Substitutions in an Antibody Fv Directed at a Putative NaeI Very Short Patch Repair Endonuclease

The target was a putative NaeI very short patch repair endonuclease from Actinomycetes.

Target sequence: MRGQARQDTAPEMALRRLLHARGKRYRVGWPVPGLARRKLDIAFTRIRVGVNVHGCFWHGCPIHATWPAANATWWRQKIEANKARDKATRAHLEDVGWTLVEVWEHEVPEDALARVLAALETASRT

Starting Fv, numbered sequentially along each chain: VH: EVKLEESGGGLVQPGGSMKLSCVASGFDFDDYILNWVRQSPEKGLEWVAEIWKHDSRVVTYYAESVKGRFTISSDKSKRSVYLQMNNLRAEDTGIYFCSLILNGFMYWGQGTLVTVSS VL: QAVVTQESALTTSPGETVTLTCRSSTGAITEYNLLNWVQEKPDHLFTGLIGGVSNRLPGVPARFSGSLIGDKAALTITGAQTDDEAIYFCALILSNHWVFGGGTKLTVL

Structure prediction before any mutation:
Amino acid sequence: MRGQARQDTAPEMALRRLLHARGKRYRVGWPVPGLARRKLDIAFTRIRVGVNVHGCFWHGCPIHATWPAANATWWRQKIEANKARDKATRAHLEDVGWTLVEVWEHEVPEDALARVLAALETASRT
Amino acid sequence: EVKLEESGGGLVQPGGSMKLSCVASGFDFDDYILNWVRQSPEKGLEWVAEIWKHDSRVVTYYAESVKGRFTISSDKSKRSVYLQMNNLRAEDTGIYFCSLILNGFMYWGQGTLVTVSS
Amino acid sequence: QAVVTQESALTTSPGETVTLTCRSSTGAITEYNLLNWVQEKPDHLFTGLIGGVSNRLPGVPARFSGSLIGDKAALTITGAQTDDEAIYFCALILSNHWVFGGGTKLTVL
């Protein structure tokens, strides 16, 4: 069984590669400011934009998440804890002046790229 | 100025091995995306392999047709990227180019011919 | 398996405008597919022309322009010259790897 979070997943890698190919410079696995135990998958530190890529199962994707038949209550509790953690991280980042872009692993990498690039443009204007 | 120069091509029998080199300059050799692409009359341009270096990480990707037979690698001290080709087949015949992706643009070397024939 | 489709051949004359197209089997081409146009001249001399949808590489003549037309990518040569006779490829990132079109042989008579 996979751990709660993994870096360098295939969806994350696809998005990172597209960003790098377009000349965007970023850090990988960057500590969330003020919450050093939490990490941003992708961080544009100079303009304070973060990107997290969520697995559909572990983070409760509204389209693809399903309840395993065995131990359904235990799995629900784990998934809800991840959702709450995601919400708390989002709120914290907003409080400290960061923009967070959240991406599901099922998203087409080009669509995710468009959203990230838009956030980078907005952050650069401020 | 980006400069890419391939070498190491030649004639080889099926089942043989060959190592191609791409000497590269004009960009950060700790932070790049570089590909091997081959051209043949039957398939045109075909992506073969990629090496991606970013943030102290190295990632490689392979086309399904070469996976398990080809290995891409690099040597920073020689500013070189290599393609080790093993168990070569007739369909691997073609002109092999290294191609750099930089700031959204593709840069190309001059190519090196690989002929796999009895 | 993704396929990128181009016209196999086009003929034009010096001074005319010609448009080459590129289509993806996976859907509409966007600026986020890392679209590139590449020119091949004899003896296998490959030169990048356009990166992104419309950005020319340094040194590429202004007569070369890139665009999106509907679901396709387009390369337009405005005022074609005899030395524009070449094979033109489009390249896209599709399903996390580069896919090349079959190339368009442009003849300039």

All structures and binding outcomes described here were computed rather than measured.

1. The first variant combined heavy-chain I33->L and light-chain N96->S. I33 had packed against target H20 and A21, while N96 touched A14 and hydrogen-bonded to R17. Predicted binding was greatly reduced. No reliable pose emerged, so contacts could not explain the loss.

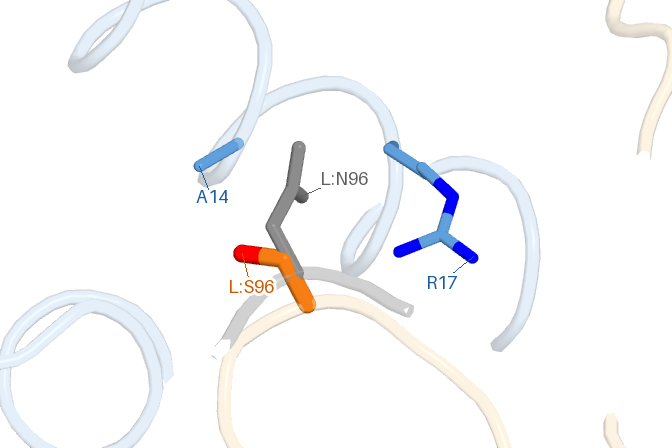
Light-chain N96->S beside target A14 and R17, with the old side chain gray, the new one orange and target residues blue. Each close-up shows one of several predicted models, with close polar atoms joined by dashes; the text counts only contacts that most of the models share.

2. Heavy-chain R57->S was paired with light-chain L34->H. R57 had formed a salt bridge with target D8 and lain near R16 and V28; L34 rested on L18 and R22. The pair was predicted to be severely damaging. Its placement was uncertain, although removing a salt bridge or putting a polar ring against leucine could each have been costly.

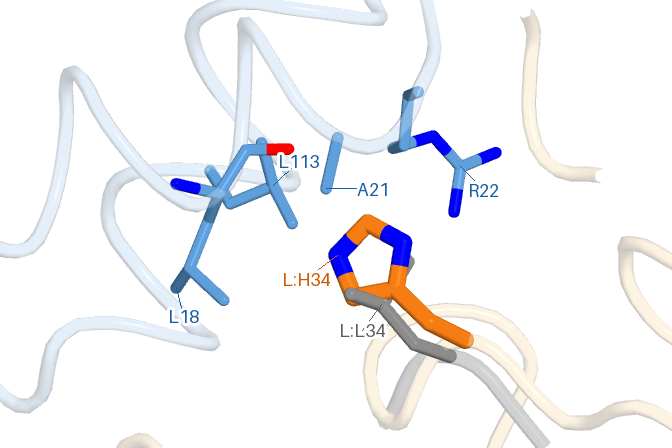
Light-chain L34->H with target L18, A21, R22 and L113.

3. Heavy-chain E50->D and D55->Y altered acids that formed salt bridges with target R17 and R27, respectively; D55 also contacted V28. By the model, this variant was far less likely to bind than the starting design. No dependable pose was obtained, but tyrosine could not have preserved the charge pairing with R27.

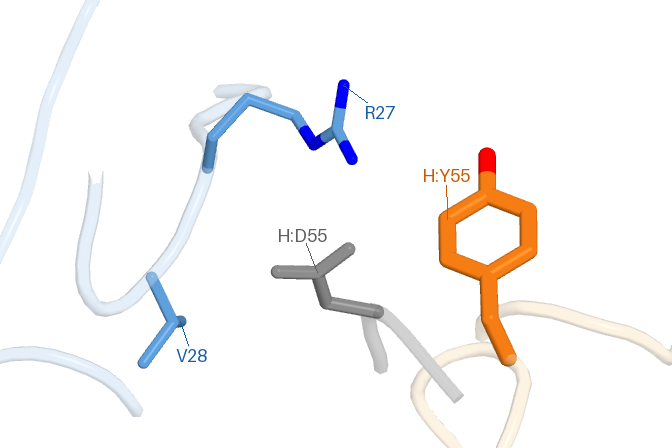
Heavy-chain D55->Y, laid onto the earlier design's pose, with target R27 and V28.

4. Light-chain L34->I and N96->S changed the residues lying against target L18 and R22, and A14 and R17, respectively. Predicted affinity increased, and this variant became the running best. In a shifted pose, I34 additionally reached target A21 and L113, S96 made backbone hydrogen bonds with R17 and E110, and light-chain Y32 gained contacts with A118 and E121. Some heavy-chain contacts with target H20 and R17 were lost. Fuller hydrophobic packing may have outweighed them, though neither substitution was tested alone.

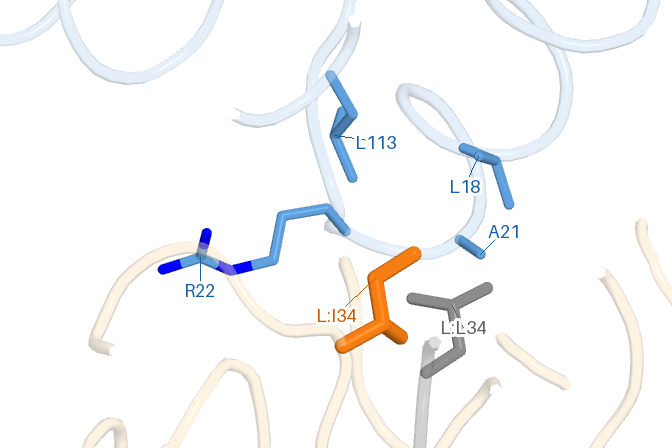
Light-chain L34->I with target L18, A21, R22 and L113.

5. Light-chain Y32->R and I93->D came next. Y32 had lain across target A114, L117 and A118 and hydrogen-bonded to E121, while I93 packed against L18. Predicted affinity decreased sharply. R32 retained only A114, and D93 exchanged L18 for a salt bridge with target R17. The new charge pair apparently could not repay the lost nonpolar packing.

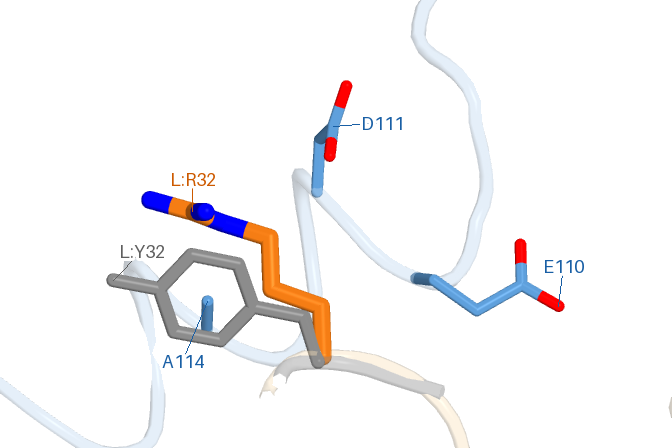
Light-chain Y32->R, with the old binder laid onto the new pose, near target E110, D111 and A114.

6. Heavy-chain N103->Q, at a residue grazing target G23, accompanied light-chain Y32->D, which removed the ring from A114, L117 and A118. Predicted binding fell far below that of the running best. The model found no convincing pose, but a short acid would plausibly suit neither this nonpolar patch nor the neighboring target E121.

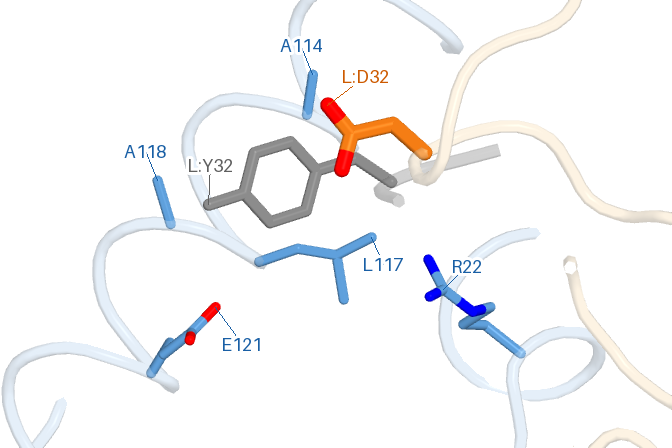
Light-chain Y32->D with target R22, A114, L117, A118 and E121.

7. Light-chain I93->T and S95->K replaced a residue packed against target L18 and another that only brushed E110. Together they were predicted to be damaging. T93 kept L18 and hydrogen-bonded to E110, while K95 made a backbone hydrogen bond to E110 but no salt bridge. These contacts did not explain the decline, although threonine offers less hydrophobic surface than isoleucine.

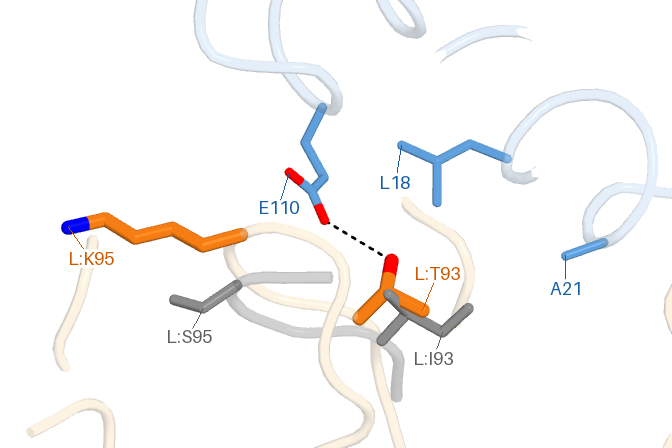
Light-chain I93->T and S95->K with target L18, A21 and E110.

8. Light-chain Y32->S replaced the tyrosine spanning target A114, L117, A118 and E121, and light-chain S96->N reverted a residue bonded to R17 and E110. The model rated this variant much less likely to bind. S32 reached only A114, and N96 bonded to R17 but not E110. Serine was probably too small to cover the helix, though the reversion may have contributed.

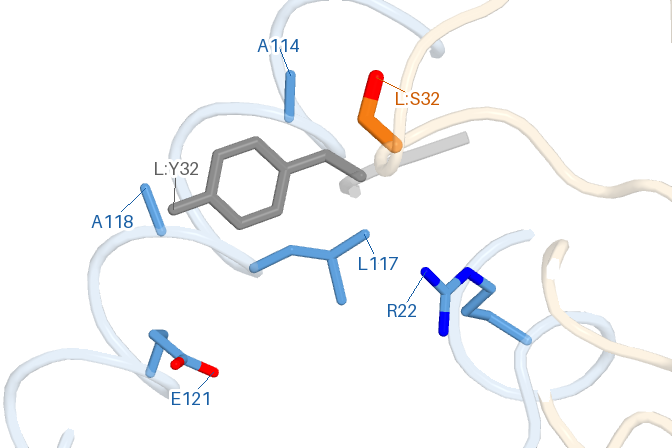
Light-chain Y32->S with target R22, A114, L117, A118 and E121.

9. Heavy-chain E50->D shortened the acid paired with target R17, and light-chain I93->Y enlarged the residue on L18. Predicted binding was essentially unchanged, and the running best was kept. D50 preserved the salt bridge, and Y93 retained L18 while hydrogen-bonding to R17, but light-chain S96 lost its backbone bonds. Gains and losses may have balanced. The result also cast suspicion on D55->Y in variant 3, albeit in a different background.

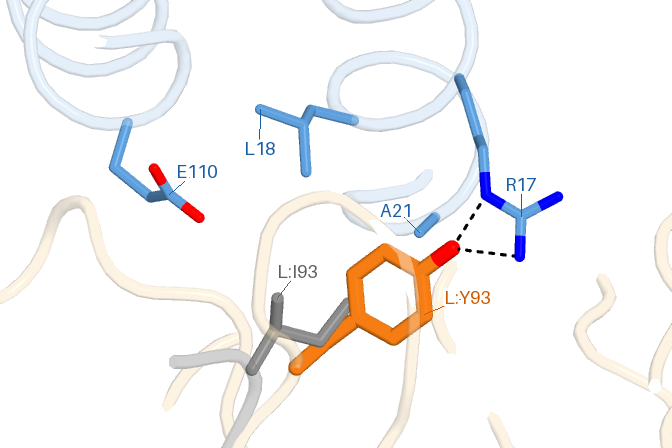
Light-chain I93->Y with target R17, L18, A21 and E110.

10. Heavy-chain Y32->W and light-chain S95->N concerned residues in marginal contact with target H20 and E110, respectively. Both were predicted to be tolerated, without enough benefit to be retained. W32 remained peripheral, and N95 bonded to E110 through the backbone, suggesting that neither side chain mattered much.

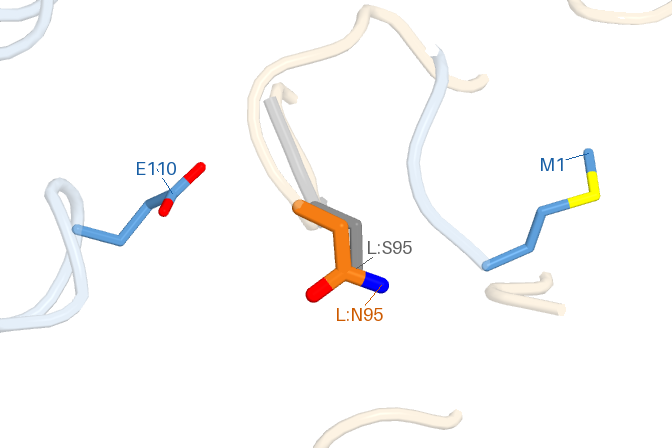
Light-chain S95->N with target M1 and E110.

11. Heavy-chain I33->L was combined with light-chain G52->A. I33 had packed against target H20 and A21, and G52 made a backbone hydrogen bond with R22. The combination was predicted to be advantageous and became the running best. L33 kept the same partners, A52 packed against R22, and light-chain Y32 gained a backbone bond to R22. The added methyl group may have helped seat that arginine, but its effect was not isolated. Both substitutions of variant 1 were now present, so their effect evidently depended on context.

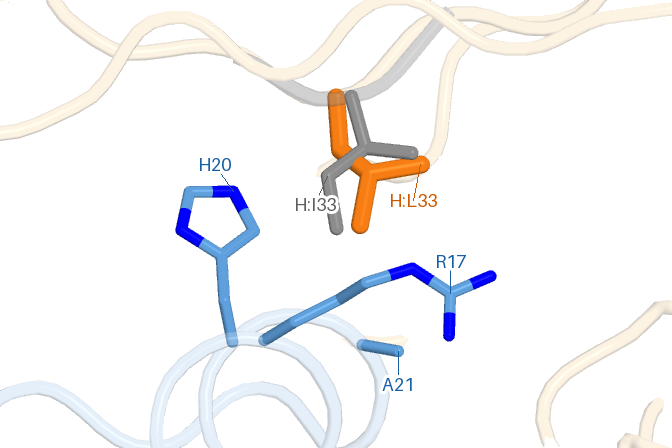
Heavy-chain I33->L with target R17, H20 and A21.

12. Heavy-chain D31->T and W52->F changed a residue at the edge of target H20 and a ring lying on M13, R16 and R17. Predicted binding was improved, and both were carried forward. T31 stayed marginal, whereas F52 kept the tryptophan's partners and added H20. Heavy-chain E50 gained packing on target R17, and heavy-chain H54 on R16 and V28, although hydrogen bonds to target Y26 and R22 disappeared. The smaller ring may have let the loop settle closer, but a contribution from T31 could not be excluded.

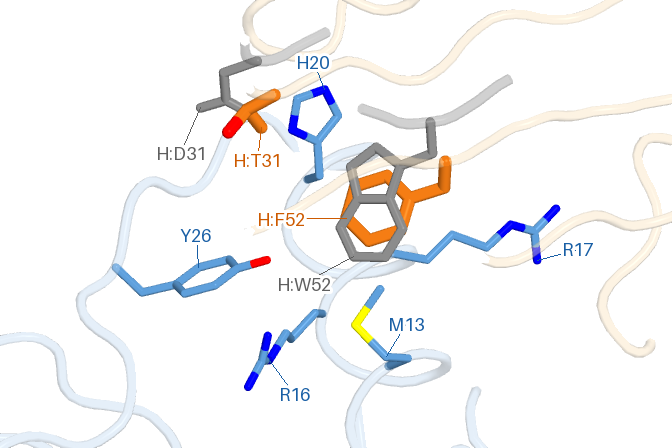
Heavy-chain W52->F and D31->T with target M13, R16, R17, H20 and Y26.

13. Heavy-chain N103->S and light-chain S95->R altered a residue skimming target G23 and one with a backbone bond to E110. Predicted affinity stayed about level, and neither was kept. Both contacts persisted, and heavy-chain R57 regained its salt bridge with target D8. R95 formed none with E110, consistent with a mainly backbone role.

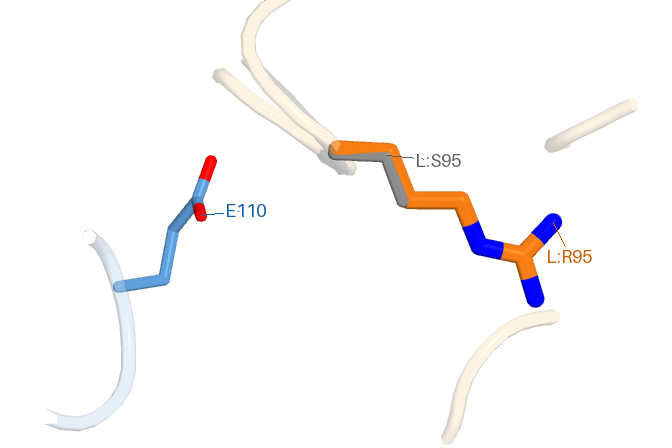
Light-chain S95->R with target E110.

14. Heavy-chain V58->S, at the fringe of target M13, was joined by light-chain Y32->W on the A114, L117, A118 and E121 patch. The pair was predicted to be tolerated but did not displace the running best. S58 remained peripheral, while W32 covered the same patch, packing against E121 instead of hydrogen-bonding to it. Aromatic coverage therefore seemed more important than the hydroxyl.

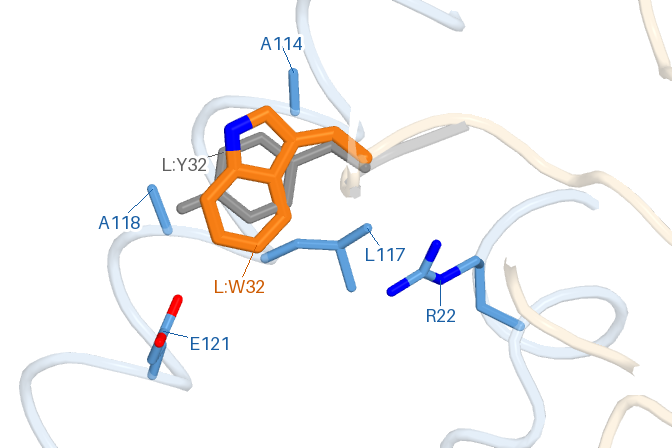
Light-chain Y32->W with target R22, A114, L117, A118 and E121.

The best design overall was variant 12, carrying heavy-chain D31->T, I33->L and W52->F and light-chain L34->I, G52->A and N96->S. Its interface was modelled with confidence, and its predicted binding far exceeded that of the starting design.

Final sequences: VH: EVKLEESGGGLVQPGGSMKLSCVASGFDFDTYLLNWVRQSPEKGLEWVAEIFKHDSRVVTYYAESVKGRFTISSDKSKRSVYLQMNNLRAEDTGIYFCSLILNGFMYWGQGTLVTVSS VL: QAVVTQESALTTSPGETVTLTCRSSTGAITEYNILNWVQEKPDHLFTGLIGAVSNRLPGVPARFSGSLIGDKAALTITGAQTDDEAIYFCALILSSHWVFGGGTKLTVL

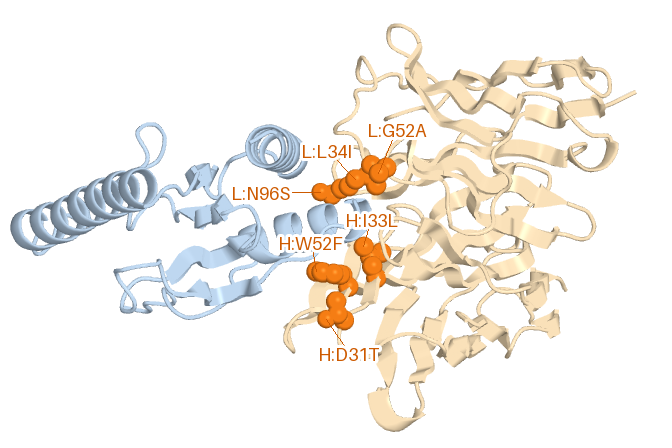
The whole final complex, with the target pale blue, the binder pale orange and side chains differing from the start as orange spheres.

The predictions favored close, largely nonpolar coverage of the target helices spanning M13 to R22 and E110 to E121. On the light chain, this meant tyrosine or tryptophan at 32 over target A114, L117 and A118, isoleucine at 34 against L18, A21 and L113, and a sizeable hydrophobic residue at 93 on L18. Small residues at light-chain 52 and 96 suited target R22 and R17. On the heavy chain, they favored an aliphatic residue at 33 against target H20 and A21, phenylalanine at 52 across M13 to H20, and an acid at 50 for R17. Peripheral changes offered little.

The predictions argued against small or charged residues at light-chain 32, small polar ones at light-chain 93, and added charges that sacrificed packing. Light-chain H34 and heavy-chain Y55 and S57 were also suspect, although, as substitutions always came in pairs, each individual preference remained an inference.